# Side chains at the interface of a nanobody and a bacterial toxin

The starting design is a nanobody that sits against a toxin from Leeuwenhoekiella nanhaiensis, touching it with all three CDR loops. Every structure here is a model, so read each effect on binding as a prediction, not a measurement.

Toxin sequence: MRVKSALRKIRSVKMLSIQISREAESDLEDISFYTHLEWGERQAEKYLNDLLSCLNLLAKNPLIGQDMSVIQNDLRMFPFKSHYLFFIPKKKSILIVRILGQQMDFEAHL

Starting nanobody: QVQLQESGGGLVQPGGSLRLSCTASESIDSFSAMGWYRQISGKERELVARIYTDVPLTDYSDSVKGRFTITRDNTKNTVYLQMNSLKRGDTAVYYCNAVGVRGRRIEEIWGQGTQVTVSS

Numbering runs sequentially along each chain, without an antibody scheme. In CDR1, Ser30 hydrogen-bonds through the backbone to the toxin's Gln66, and Ser32 rests on toxin Gln66 and Pro79. In CDR2, Tyr52 lies against the toxin's Phe78, while Val55 and the nanobody's Leu57 meet a helical patch around the toxin's own Leu57. CDR3 stretches from Val99, on toxin Pro79, to Glu108, which hydrogen-bonds to toxin Tyr84. In between, Val101, Arg104 and Ile106 contact toxin loop, strand and helix residues.

Each mutant is built on the best design so far, called the template, and compared with it.

1. With E108Y in CDR3, predicted binding is weaker. The glutamate hydrogen-bonds to the toxin's Tyr84, but the mutant has no dependable pose from which to read new contacts. A bulky ring may fit poorly here.

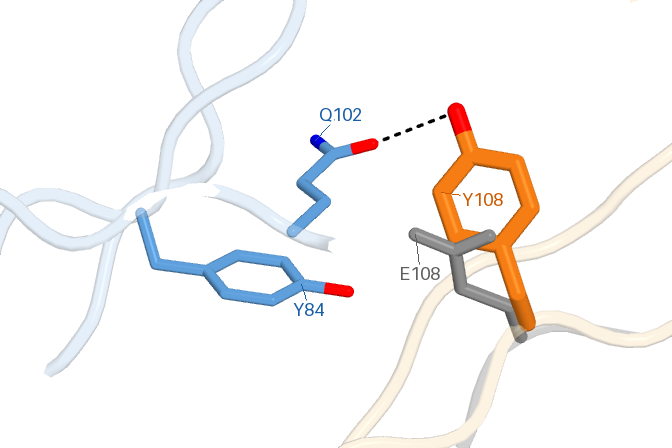
E108Y beside toxin Tyr84 and Gln102, with the old side chain gray, the new one orange and toxin residues blue. Here and below, any dashes link polar atoms that lie close in one sampled model; only those that persist from model to model count as bonds in the text.

2. Pairing S32A in CDR1 with Y52G in CDR2 makes predicted binding much weaker. Ser32 loses its hydroxyl beside toxin Gln66 and Pro79, and Tyr52 loses the whole side chain that covers toxin Phe78. No convincing complex emerges, and this mutant alone cannot separate the two effects.

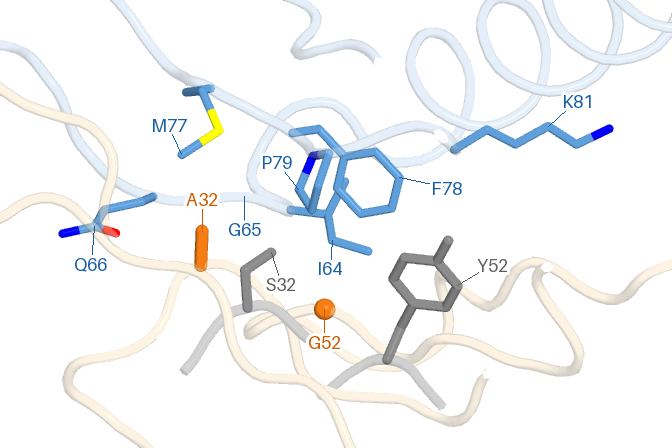
S32A and Y52G near toxin Gln66, Phe78 and Pro79.

3. V99L and R105G, both in CDR3, together weaken predicted binding sharply. Val99 sits on the toxin's Pro79, while Arg105 only grazes its Phe106. The mutant's placement is uncertain. Leucine could crowd the proline, or glycine could loosen the loop.

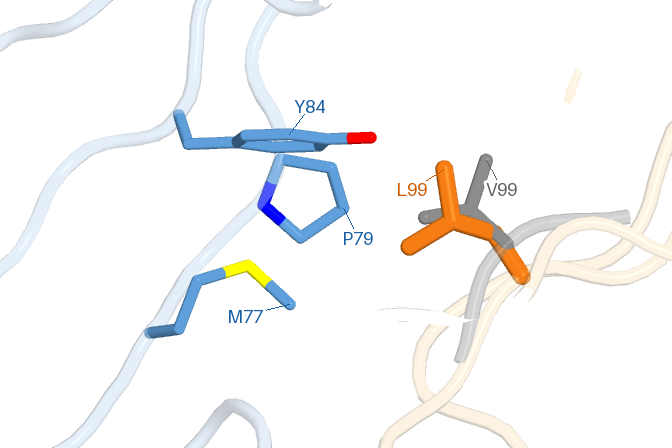
V99L with toxin Met77, Pro79 and Tyr84.

4. Combining F31N in CDR1 with R104L in CDR3 gives weaker predicted binding and no reliable pose. Phe31 just brushes toxin Gln66. Arg104 lies along toxin Val70 and Ile71, hydrogen-bonds to the Val70 backbone and forms a salt bridge with toxin Glu107. Leucine cannot make those polar bonds, though either replacement may contribute.

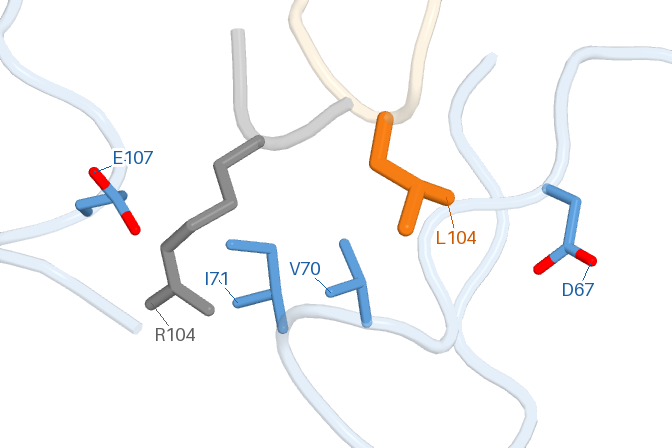
R104L, laid onto the template's pose, with toxin Val70, Ile71 and Glu107.

5. S32D leaves predicted binding far weaker, with no settled pose. The serine fits against the toxin's Gln66 and Pro79. Aspartate is larger and charged, and burying it there without a positive partner would probably be costly.

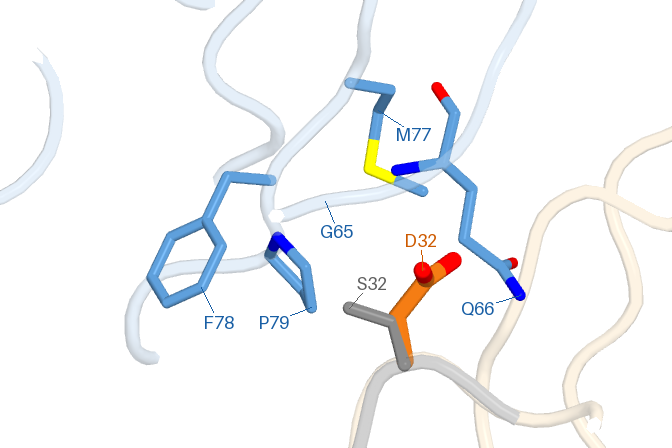
S32D, overlaid on the template's pose, near toxin Gln66 and Pro79.

6. Predicted binding is much weaker for Y52N, and the model cannot place the nanobody with confidence. The short, polar asparagine probably cannot reproduce the way tyrosine fits against toxin Phe78.

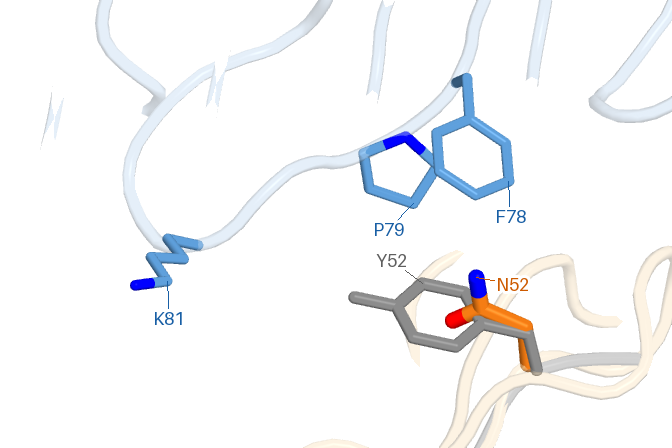
Y52N, superimposed on the template's pose, with toxin Phe78, Pro79 and Lys81.

7. I106T in CDR3 weakens predicted binding. Isoleucine nestles among the toxin's Met68, Met77, Tyr84, Phe86 and Phe106. The mutant docks differently, with threonine against toxin Ser53, Asn56 and Leu57. A smaller, more polar side chain seems unable to hold the loop in the original hydrophobic cluster.

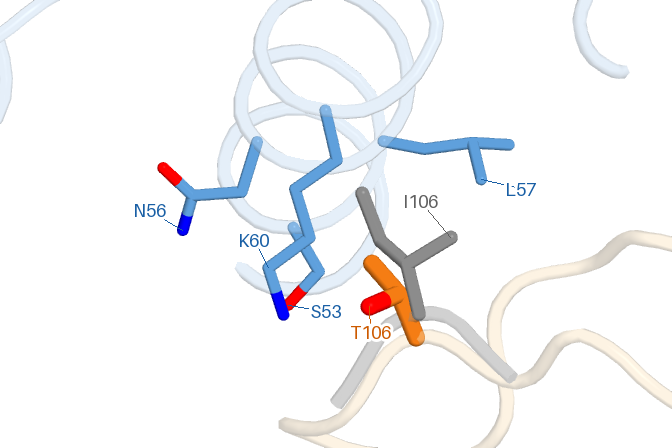
I106T near toxin Ser53, Asn56 and Leu57, with the old nanobody laid onto the new pose.

8. Y52F makes predicted binding far weaker. The ring that meets toxin Phe78 remains and only its hydroxyl goes, yet no trustworthy pose results. The hydroxyl appears to matter, although the template's contacts do not show why.

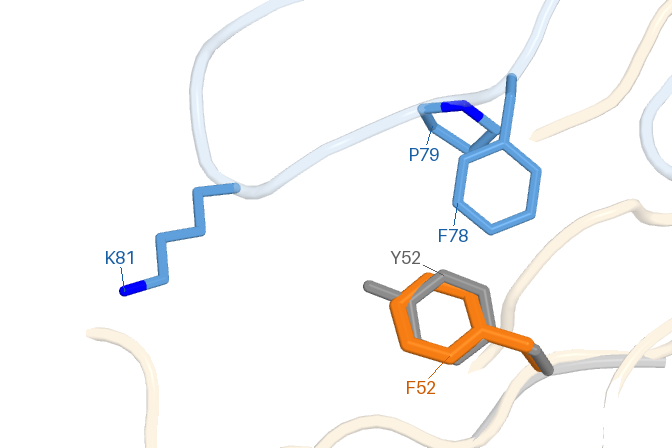
Y52F, laid onto the template's pose, beside toxin Phe78, Pro79 and Lys81.

9. With V55T in CDR2, predicted binding falls steeply and the pose is unresolved. Valine presses on the toxin's Leu57 and Ile64. Threonine has nearly the same shape but swaps a methyl for a hydroxyl, which likely suits this oily patch poorly.

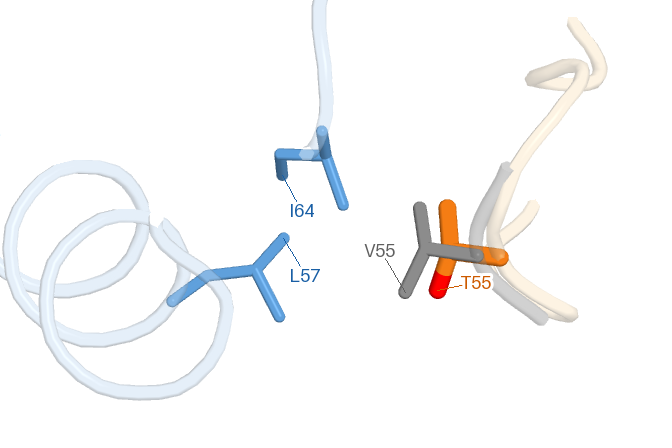
V55T, overlaid on the template's pose, against toxin Leu57 and Ile64.

10. S32A in CDR1 together with D54M in CDR2 gives stronger predicted binding. Alanine keeps the serine's contacts with toxin Gln66 and Pro79. Asp54 only skims toxin Ile64 and Gly65, whereas methionine settles onto Ile64. Trading a charge for a flexible nonpolar chain plausibly helps, but neither replacement is tested alone. This mutant becomes the template, and its tolerance of alanine points to Y52G as the likelier problem in mutant 2.

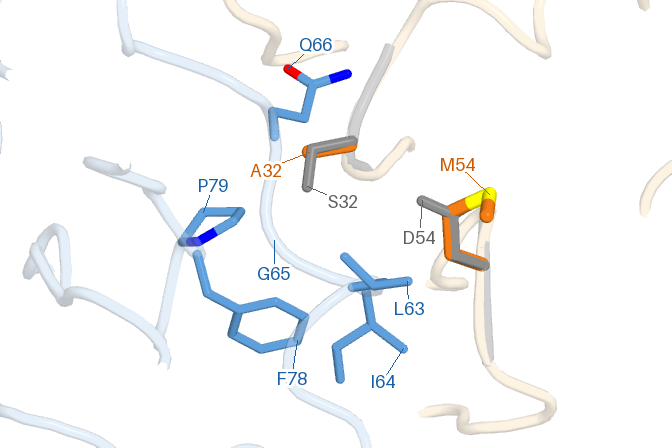
S32A and D54M with toxin Ile64, Gln66 and Pro79.

11. R104S weakens predicted binding greatly and yields no credible pose. Serine is probably too short to span toxin Val70 and Ile71, and it has no charge to pair with toxin Glu107. Here the arginine is replaced on its own, supporting its importance.

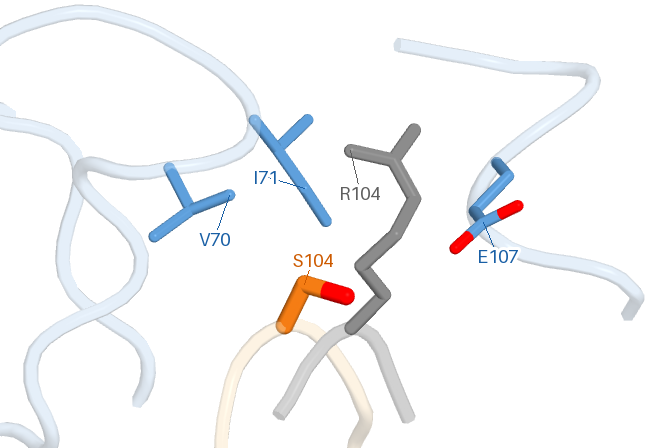
R104S with toxin Val70, Ile71 and Glu107.

12. Predicted binding is far weaker with G100P in CDR3. The glycine hardly touches toxin Gln66, while proline makes a backbone hydrogen bond to it. Nanobody Arg50 gains a hydrogen bond to the toxin's Pro79 backbone, and Val55 and Val99 pick up toxin Asn61 and Gln66, respectively. However, Ser30 loses its bond to Gln66, and Ala32 leaves both Gln66 and Pro79. The stiffer loop may shift the nanobody at CDR1's expense.

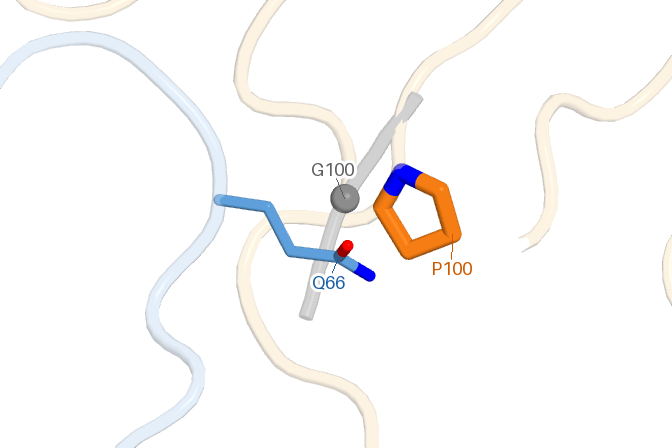
G100P beside toxin Gln66, with the old nanobody laid onto the new pose.

13. V101T and E108Y, both in CDR3, make predicted binding much weaker, with no clear pose. Val101 contacts toxin Gln66 and Met68 and hydrogen-bonds to Gln66 through the backbone. In this template, Glu108 merely grazes toxin Tyr84 and Gln102. Added polarity beside Met68 may hurt, but E108Y was already unfavorable alone in the starting design.

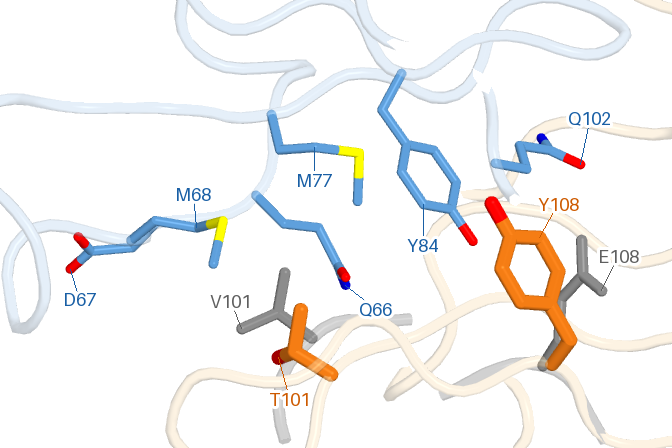
V101T and E108Y, laid onto the template's pose, near toxin Gln66, Met68 and Tyr84.

14. E108S strengthens predicted binding. The glutamate lightly touches toxin Tyr84 and Gln102, and serine keeps only a faint touch on Tyr84, so the contacts do not explain the gain. A small, neutral residue may be easier to accommodate. The template now carries S32A, D54M and E108S.

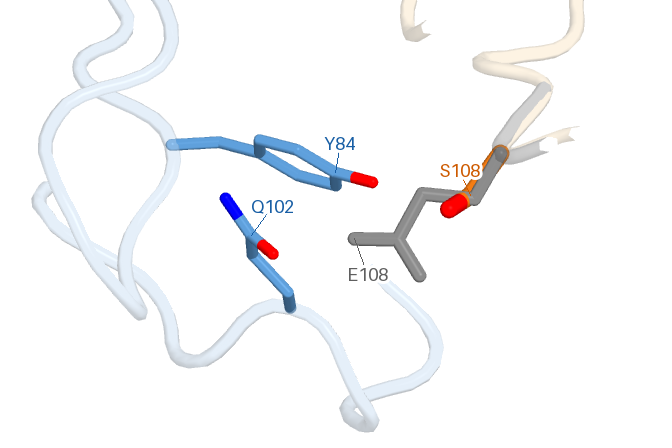
E108S with toxin Tyr84 and Gln102.

15. For F31T in CDR1, predicted binding is much weaker. Both side chains only brush toxin Gln66, but neighboring Ser30 loses its backbone hydrogen bond to that residue. Phenylalanine may serve to hold CDR1 in shape.

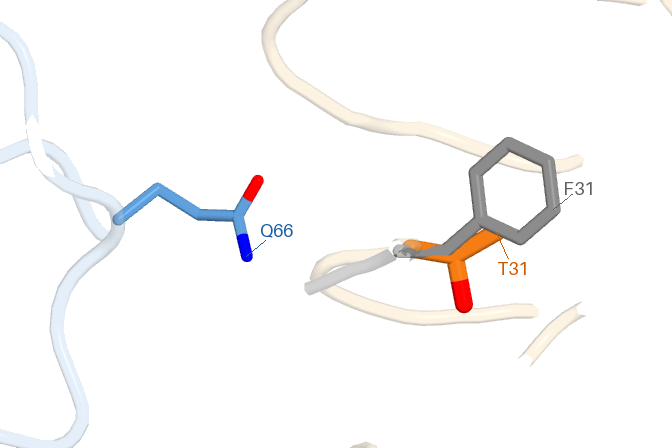
F31T beside toxin Gln66.

16. V55W in CDR2 plus S108Y in CDR3 produces far weaker predicted binding and an uncertain pose. Tryptophan may overfill the valine's place on toxin Leu57 and Ile64, while tyrosine adds bulk where serine grazes toxin Tyr84. Either could be responsible.

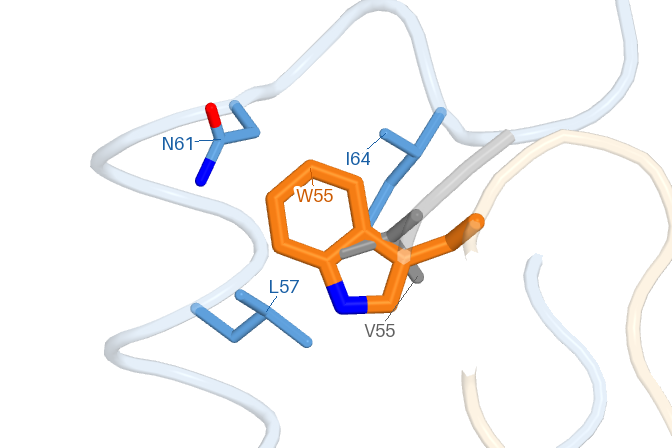
V55W with toxin Leu57, Asn61 and Ile64.

17. V101P weakens predicted binding severely, leaving no dependable pose. Proline lacks a backbone NH and restricts the loop's shape, so it could disrupt both the valine's hydrogen bond to toxin Gln66 and its fit against toxin Met68.

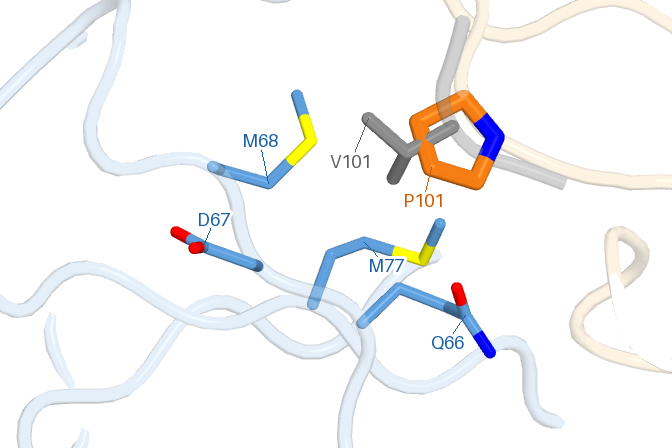
V101P near toxin Gln66 and Met68.

18. With Y52W, predicted binding is much weaker and the nanobody has no well-defined placement. The template's tyrosine rests on toxin Phe78 and Pro79. Since phenylalanine also fares badly, an aromatic ring alone seems insufficient, and tyrosine's size and hydroxyl may both count.

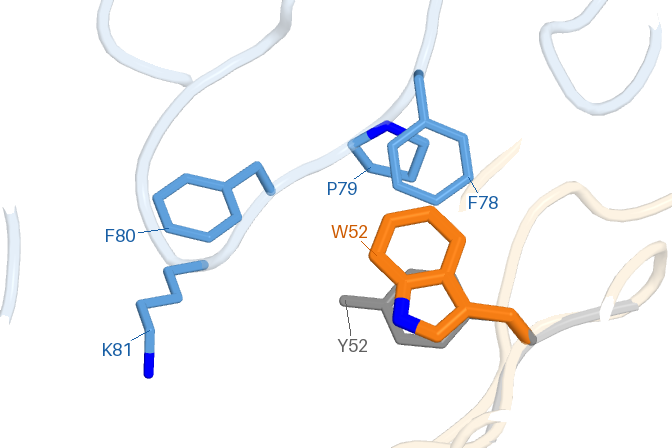
Y52W, overlaid on the template's pose, with toxin Phe78, Pro79 and Lys81.

The best design overall is mutant 14, carrying S32A, D54M and E108S. Its predicted binding is much stronger than the starting design's, though confidence in the modeled interface is only moderate.

Final nanobody: QVQLQESGGGLVQPGGSLRLSCTASESIDSFAAMGWYRQISGKERELVARIYTMVPLTDYSDSVKGRFTITRDNTKNTVYLQMNSLKRGDTAVYYCNAVGVRGRRIESIWGQGTQVTVSS

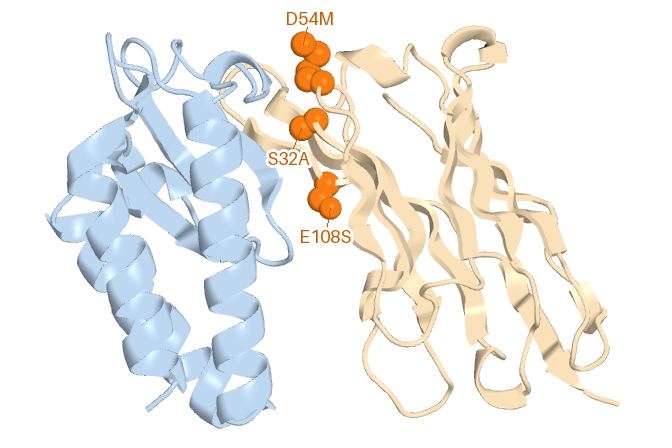
The final complex, with the toxin pale blue, the nanobody pale orange and side chains that differ from the start as orange spheres.

For this toxin, the predictions favor nonpolar side chains of the right size, supported by a few polar bonds. Nanobody Ile106 fills the cluster around toxin Met68, Met77 and Phe86, while Val55 and Met54 cover the helical patch at toxin Leu57 and Ile64. Toxin Phe78 and Pro79 are best met by tyrosine at nanobody position 52, with Val99 and a small, uncharged residue at 32 alongside.

The modeled polar anchors are Arg104, which reaches toxin Glu107 and the Val70 backbone, and the backbone bonds from Ser30 and Val101 to toxin Gln66. Keeping Phe31 and Gly100 appears to preserve that arrangement, and position 108 does best as a small serine. The predictions argue against threonine at the hydrophobic contacts, aspartate at 32, tyrosine at 108, proline at 100 or 101, and shortening Arg104 or replacing Tyr52, even with another aromatic residue.